Mutating a minibinder against a bacterial cupin domain-containing protein

Target sequence: MTRYVPTDAQQWHPIDVRGVPMQACRLWEGDHNVESGLYRMPQGLTIPRHHHACWCQVFVVQGAMQVQAHGEDPHIIDAGSYYFVEPGDTHTETALEDTLLLVICEEDRPPFRRPPLPSQPLPSHPDP

Starting binder sequence: SDAIVAEIFKKNSKKDLIVLGKQARRKSKTPPSSAQRRRFRTMYELAIAEMKSNPEYTGADIEDVQN

Here is the predicted structure of the unmutated complex.
């Protein structure tokens, strides 16, 4: 059935993200070790260079971040923006403003990781 | 605050700050709201100010971000 989590029903907890404290609100835990949550990054907060064992989807609800994958150009990711983090991608995130994120990710639990799709004839960069 | 953004921008490499400055300038002109456009205008101005205060940046670098 429909589950509602309106703003006045959201429960915020301190969490530690890669040694960095912030507030999180758990929204949903589903099948296949998928979960979603809200995260608040106060302006200036930096999550240092890190990677994820599994995929992660991020949508910026409010604010803006500077996000930079290792060896690549940085990107300003503001409200309404989305980015996808492949497993193993190394990056940093810094809040340029007070920032609210929706994060949907696979838990770091291997049993439901899908095998790669067959190769497709799509353009790709020479070095991942 | 503006001071926090300025400190963040100071920590970027020359190449990275040029990229960020261009992005902030683009976002300062794009909807959705006048408040958001003003915030990105401010971020653009802070990037330009950092470039002007740091002798590693040339006038050509600054013009690249402004255009």
């Amino acid at each position: 059935m429909t589950r509602y989590v309106p703003t006045d029903a959201q429960q915020w907890h301190p969490i530690d993200v890669r040694g960095v404290p912030m507030q999180a609100c758990r929204l949903w835990e589903g099948d296949h070790n998928v979960e979603s949550g809200l995260y608040r990054m106060p302006q200036g907060l930096t999550i240092p260079r890190h990677h994820h064992a599994c995929w992660c989807q991020v949508f910026v609800v409010q604010g803006a971040m500077q996000v930079q994958a290792h060896g690549e150009d940085p990107h300003i990711i503001d409200a309404g923006s989305y980015y996808f983090v492949e497993p193993g991608d190394t990056h940093t995130e810094t809040a340029l403003e007070d920032t609210l994120l929706l994060v949907i990710c696979e838990e770091d639990r291997p049993p439901f990781r899908r095998p790669p799709l067959p190769s497709q004839p799509l353009p790709s960069h020479p070095d991942p | 605050s503006d001071a926090i953004v300025a400190e963040i921008f100071k920590k970027n490499s020359k190449k990275d700050l040029i990229v960020l400055g261009k992005q902030a300038r683009r976002k300062s002109k794009t909807p959705p709201s006048s408040a958001q456009r003003r915030r990105f205008r401010t971020m653009y101005e802070l990037a330009i100010a950092e470039m002007k205060s740091n002798p590693e940046y040339t006038g050509a670098d600054i013009e690249d971000v402004q255009n």

The site on this cupin domain-containing protein is a patch of strands and loops. Target Ala64, Pro74, Ile76 and Leu96 offer nonpolar surface, target Gln43, Gln66 and Gln68 offer hydrogen bonds, and target Asp73, Asp78 and Glu97 carry negative charge. The 67-residue binder meets it mainly with its first three helices. Residues below are the binder's unless marked as the target's. All structures and binding outcomes here are computed, and none has been measured.

Round 1 tries Asp16Met/Met43His. Asp16, in helix 2, hydrogen-bonds to target Gln68 and rests on target Pro74, while Met43, in helix 3, lies against target Leu96 and Glu97. When the pair is introduced into the starting design, predicted binding is greatly weakened. The mutant cannot be placed reliably on the target. Losing the hydrogen bond or the nonpolar contact could be responsible.

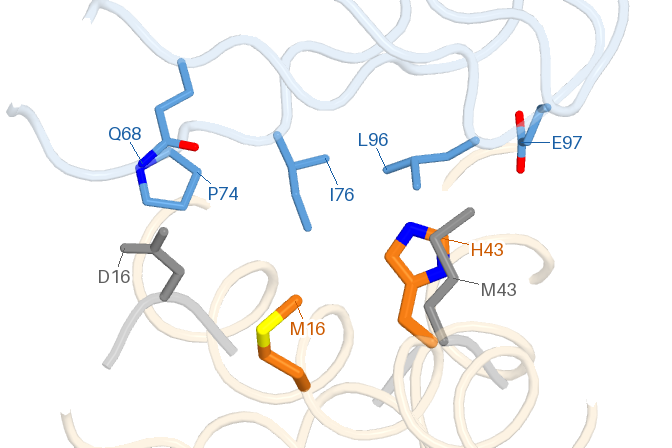
Asp16Met/Met43His laid onto the earlier pose, with old side chains gray, new ones orange, and target residues including Gln68, Pro74, Leu96 and Glu97 blue. In every panel, a dashed line is a polar contact in that particular model; a bond that most other predictions lack is treated as absent in the text.

Round 2 makes Lys15Phe/Gln23Met/Lys27Arg along helix 2. Lys15 and Lys27 form salt bridges with target Asp73 and Asp78 respectively, and Gln23 hydrogen-bonds to the backbone of target Pro74 and Ile76. This mutant should bind far less avidly than the starting design. No dependable complex emerges, plausibly because phenylalanine cannot replace a charge, nor methionine an amide's hydrogen bonds.

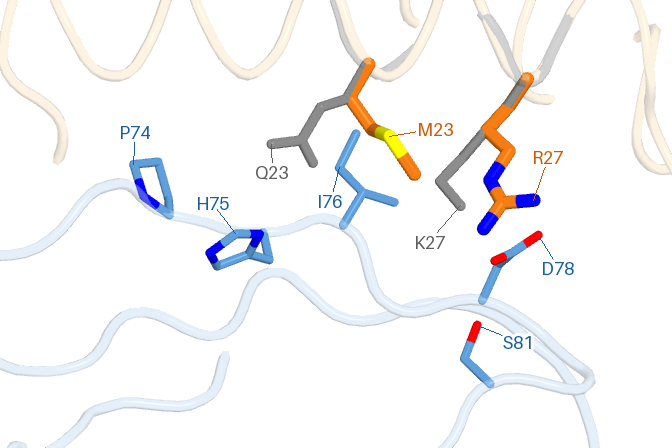
Gln23Met and Lys27Arg laid onto the earlier pose, beside target Pro74, His75, Ile76 and Asp78.

Round 3 tests Gln36Arg/Glu63Ala. Gln36, in helix 3, only grazes target Gly63, Asp78 and Glu97, and Glu63, in helix 4, has no lasting contact. If these mutations are made, predicted binding is better, so both carry forward. Arg36 forms a salt bridge with target Asp78, while Lys27 keeps its own bridge there but loses its packing against that residue. Added positive charge near acidic groups is a likely reason, though Ala63, still off the interface, may contribute.

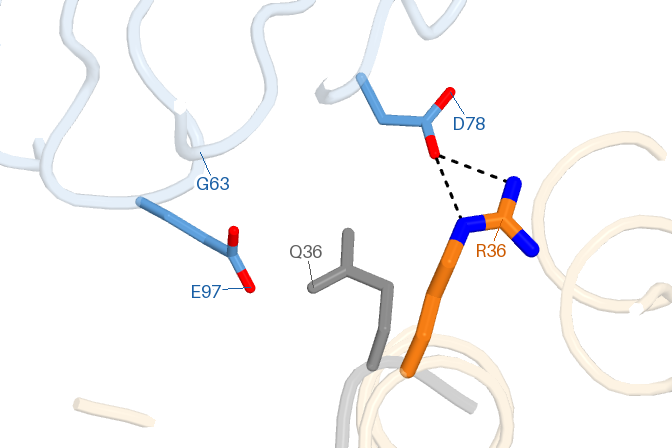
Gln36Arg with target Gly63, Asp78 and Glu97.

Round 4 brings Asn12Met/Asn67Gln. Asn12, in the loop after helix 1, hydrogen-bonds to target Gln66, and terminal Asn67 has no regular partner. The prediction is a looser binder than the best design so far. Met12 touches target Gln66 without the hydrogen bond, which is the likelier cost, since Gln67 remains unengaged.

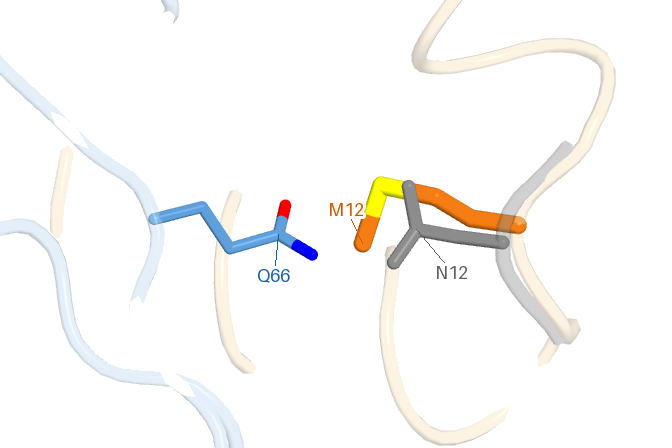
Asn12Met beside target Gln66.

Round 5 tries Ile4Ala/Val5Ile/Asn12Tyr. In helix 1, Ile4 leans on target Gln43 and Val5 brushes target Gln43 and Leu96; Asn12 has its bond to target Gln66. When these enter the best design so far, modelled binding is weakened. Tyr12 keeps the hydrogen bond and Ala4 still touches target Gln43, but Ile8 shifts from target Thr94 to target Gly44. The altered side-chain sizes may seat helix 1 less well.

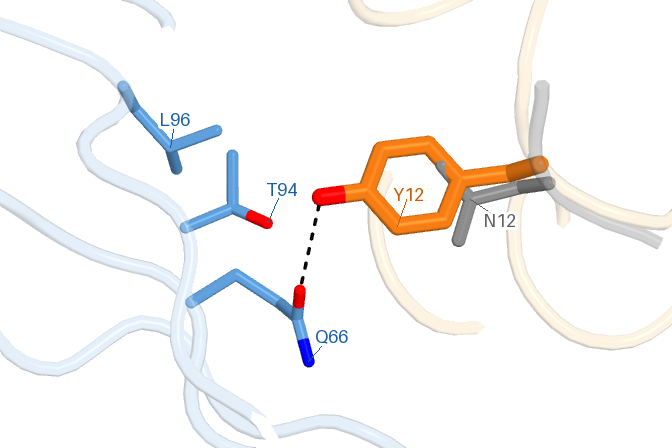
Asn12Tyr with target Gln66, Thr94 and Leu96.

Round 6 makes Lys15Gly/Gln23Val, changing the residues that pair with target Asp73 and with the backbone of target Pro74 and Ile76. The mutant is expected to bind much less avidly than the best design so far. Its position on the target is uncertain. Neither new side chain can make those polar contacts, and both residues are poorer helix formers, so either effect could matter.

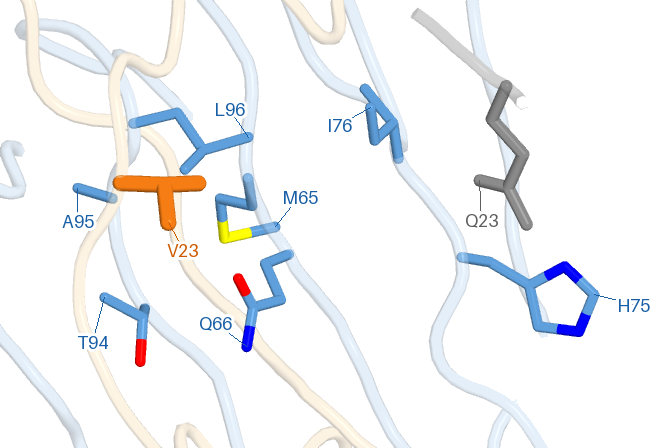
Gln23Val laid onto the earlier pose, near target Gln66, His75 and Ile76.

Round 7 tests Ser1Arg/Leu20Ile/Lys27Pro. The backbone of Ser1 hydrogen-bonds to target Gln43, Leu20 in helix 2 sits on target Gln66, Pro74 and Ile76, and Lys27 contacts target Ile76 and Asp78. If all three are made, computed binding is better, and they are kept. Arg1 and Ile20 preserve the old contacts, while Pro27 lets go of the target. Arg39 gains a salt bridge to target Asp78 and Met43 reaches target Ile76, although Gln23, Phe40 and Met43 each lose some packing. Proline may reshape helix 2 and reposition helix 3, but no single mutation can be credited.

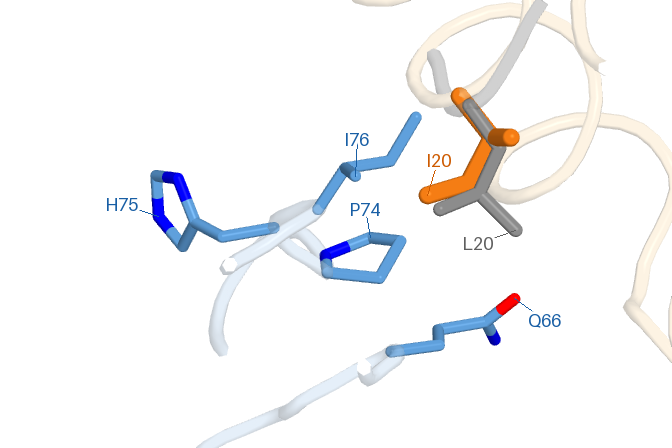
Leu20Ile with target Gln66, Pro74, His75 and Ile76.

Round 8 brings Asn12Gln/Pro27Lys. Asn12 bonds to target Gln66, and Pro27 has no stable contact. The binder is predicted to be far looser than the best design so far. Gln12 retains the hydrogen bond and Lys27 regains target Ile76 and Asp78, but Arg39 loses target Asp78 and Met43 leaves target Ile76. That exchange may be unfavorable, or glutamine's extra length may fit poorly.

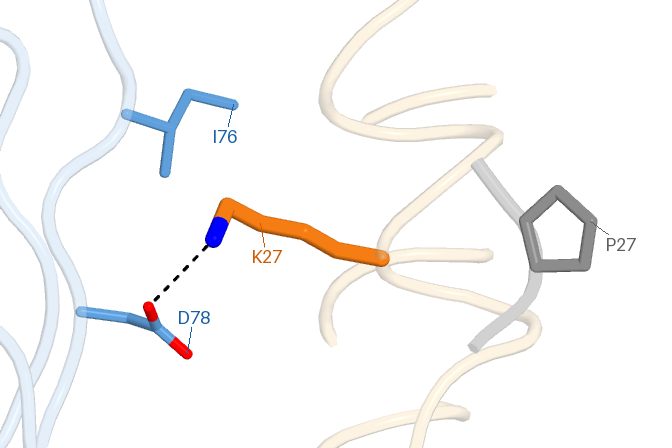
Pro27Lys near target Ile76 and Asp78, with the old binder laid onto the new pose.

Round 9 makes Pro27Lys alone, replacing the same unengaged proline. When it is introduced into the best design so far, predicted binding is weakened. Lys27 bridges to target Asp78, while Arg39 loses that bridge and its packing against target Glu97, so the two side chains may compete. The drop is smaller than in round 8, suggesting that Asn12Gln carries its own cost.

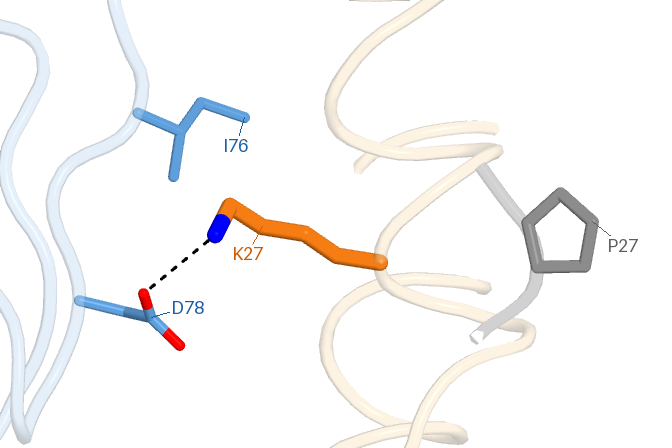
Pro27Lys with target Ile76 and Asp78, the old binder overlaid on the new pose.

Round 10 tries Asn12Gln/Ile20Leu/Pro27Lys, combining the round 8 pair with a change to Ile20, which covers target Gln66, Pro74 and Ile76. This mutant should bind far less avidly than the best design so far. Leu20 touches the same three residues, and the other contacts shift as in round 8. Since that pair already fares badly, this says little about leucine versus isoleucine.

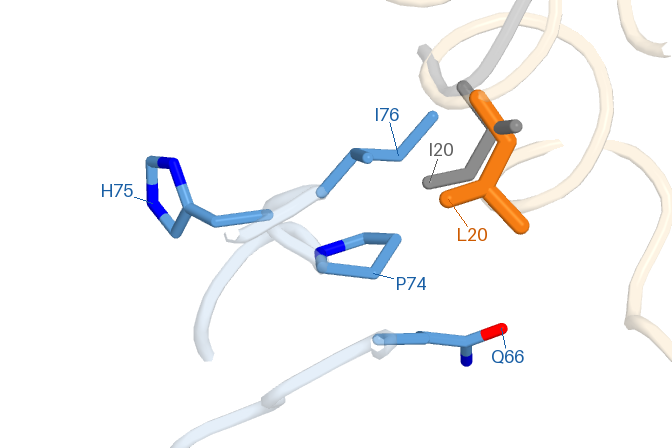
Ile20Leu with target Gln66, Pro74, His75 and Ile76.

Round 11 tests Asp16Leu/Ile20Leu/Arg39Lys. Asp16 bonds to target Gln68, Ile20 lies over target Pro74 and Ile76, and Arg39 bridges target Asp78 and Glu97. If these mutations are made, binding is expected to be much poorer. No trustworthy arrangement is found. Leucine cannot supply Asp16's hydrogen bond, and lysine may span two acidic groups less readily than arginine.

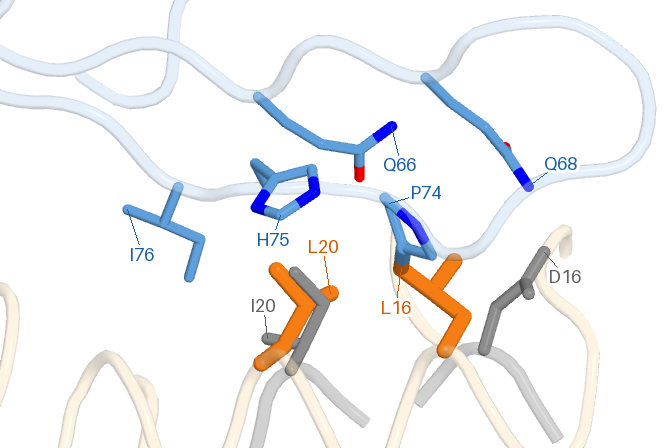
Asp16Leu and Ile20Leu with target Gln66, Gln68, Pro74 and Ile76.

Round 12 makes Arg1Ser/Pro31Leu. Arg1 holds target Gln43 through its backbone, and Pro31, in the loop between helices 2 and 3, has no persistent contact. The prediction is a tighter binder than the best design so far, and both mutations carry forward. Ser1 keeps the backbone bond and Leu31 stays off the interface, so the contacts do not explain the gain.

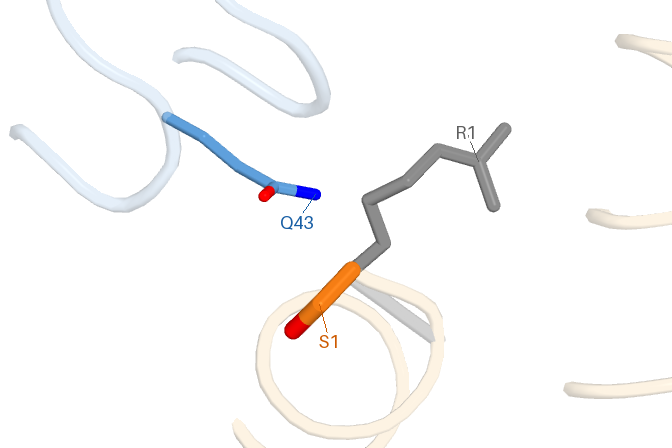
Arg1Ser beside target Gln43.

Round 13 brings Arg39Tyr/Met43Ser to helix 3. Arg39 pairs with target Asp78 and Glu97, and Met43 rests on target Ile76 and Leu96. When these enter the best design so far, modelled binding is sharply weakened. Tyr39 lies against target Ala64, Leu96 and Glu97, and Ser43 loses touch with the target. The ring apparently cannot make up for the missing charge and methionine packing.

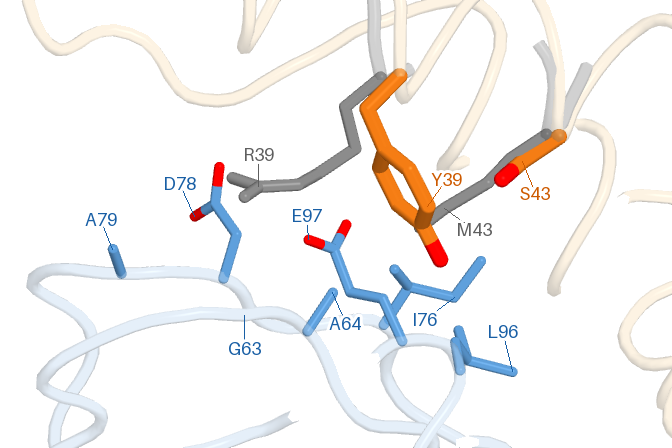
Arg39Tyr/Met43Ser with target Ala64, Ile76, Asp78, Leu96 and Glu97.

Round 14 tries Pro27Lys with Ser1 and Leu31 in place, where the proline still has no regular partner. The mutant should bind more avidly than the best design so far, and it is kept. Lys27 contacts target Ile76 and bridges to target Asp78, Arg36 switches to target Glu97, Gln23 regains packing on target Ile76, and Phe40 regains target Ala64. The same mutation is unfavorable in round 9, so position 1 or 31 appears to change its effect. Perhaps the loop without Pro31 lets the basic side chains share out the acidic partners better.

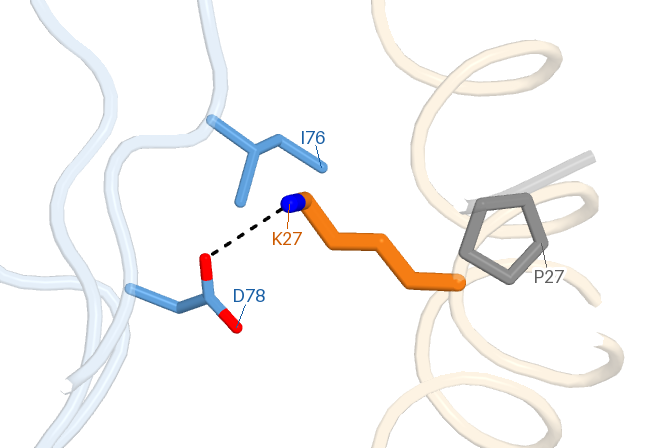
Pro27Lys beside target Ile76 and Asp78.

Round 15 tests Phe40Lys/Met43Tyr. Phe40, in helix 3, covers target Ala64, Ile76 and Asp78, and Met43 meets target Leu96 and Glu97. If both are made, predicted binding is poorer. Tyr43 touches target Ala64 and Leu96 and hydrogen-bonds to target Glu97, but Lys40 finds no steady partner and Arg36 loses its salt bridge. Those losses probably outweigh what tyrosine adds.

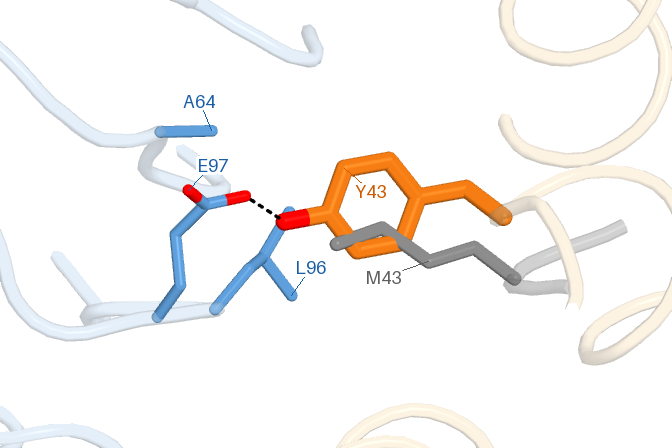
Met43Tyr with target Ala64, Leu96 and Glu97.

Round 16 makes Val5Ser/Val19Arg. Val5 skims target Gln43 and Leu96, and Val19, in helix 2, sits against target Asp73 and Pro74. The binder is predicted to be much looser than the best design so far. Arg19 keeps those contacts and adds a salt bridge to target Asp73, yet Ser1 loses its bond to target Gln43 and Ile8 leaves target Thr94. Either mutation may unsettle helix 1, at a cost the new bridge does not repay.

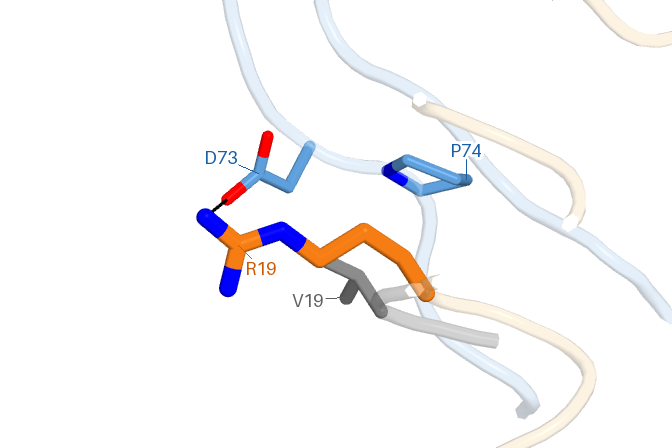
Val19Arg with target Asp73 and Pro74.

Round 17 brings Lys27Arg/Phe40Leu. Both old residues contact target Ile76 and Asp78, and Phe40 also reaches target Ala64. When the pair is introduced into the best design so far, computed binding is greatly weakened. Arg27 keeps the salt bridge and adds a hydrogen bond to the backbone of target Ile76, but Leu40 touches only target Ile76, and Arg36 loses its bridge to target Glu97. Losing the broad ring is a plausible cause, consistent with round 15.

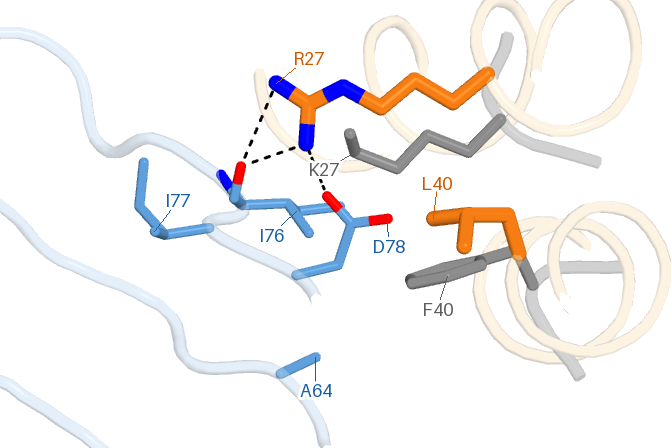
Lys27Arg/Phe40Leu with target Ala64, Ile76 and Asp78.

Round 18 tries Asn12His/Asp16Leu. The old residues hydrogen-bond to target Gln66 and Gln68 respectively, and Asp16 also sits near the like charge of target Asp73. This mutant should bind far less avidly than the best design so far. His12 keeps its hydrogen bond, whereas Leu16 merely rests on target Pro74. The bond to target Gln68 may be worth more than relief from repulsion, though histidine could also fit poorly.

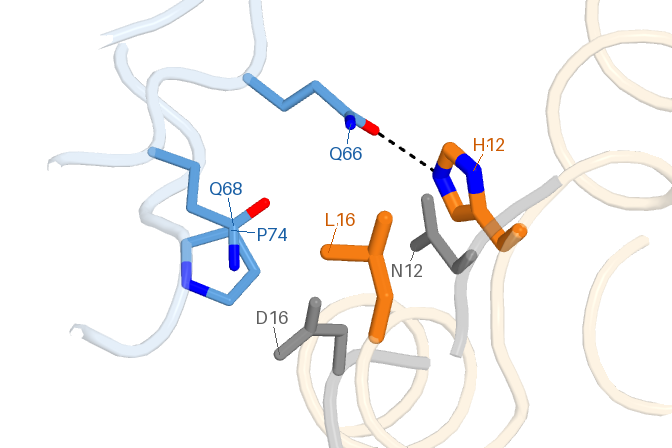
Asn12His/Asp16Leu with target Gln66, Gln68 and Pro74.

The best design overall comes from round 14. It differs from the start by Leu20Ile/Pro31Leu/Gln36Arg/Glu63Ala and is predicted to bind far better, with a confidently modelled interface.

Final binder sequence: SDAIVAEIFKKNSKKDLIVIGKQARRKSKTLPSSARRRRFRTMYELAIAEMKSNPEYTGADIADVQN

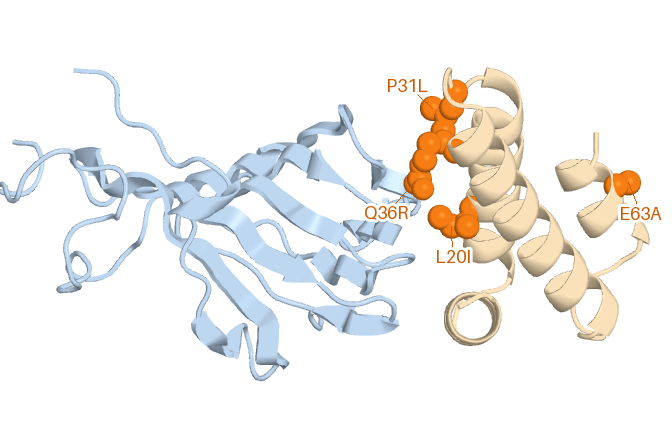
The whole final complex, with the target pale blue, the binder pale orange, and side chains that differ from the start as orange spheres.

The predictions favor a nonpolar center bordered by well-fitted polar groups. Val19 and Ile20 cover target Pro74, a broad aromatic ring at position 40 spans target Ala64 and Ile76, and Ile8 and Met43 cover target Leu96. Short polar side chains suit positions 12 and 16, with Asn12 bonding to target Gln66 and Asp16 to target Gln68, while the amide of Gln23 holds the target backbone. Positive charge is favored opposite the acidic residues: Lys15 for target Asp73, Lys27 for target Asp78, and Arg36 and Arg39 for target Glu97. The preference at position 27 depends on the rest of the binder.

The predictions disfavor designs with larger residues at 12, nonpolar ones at 16 or 23, or replacements for Arg39, Phe40 and Met43, although these changes all come paired with others and individual blame is uncertain. They also argue against gaining a salt bridge or hydrogen bond at the expense of existing packing.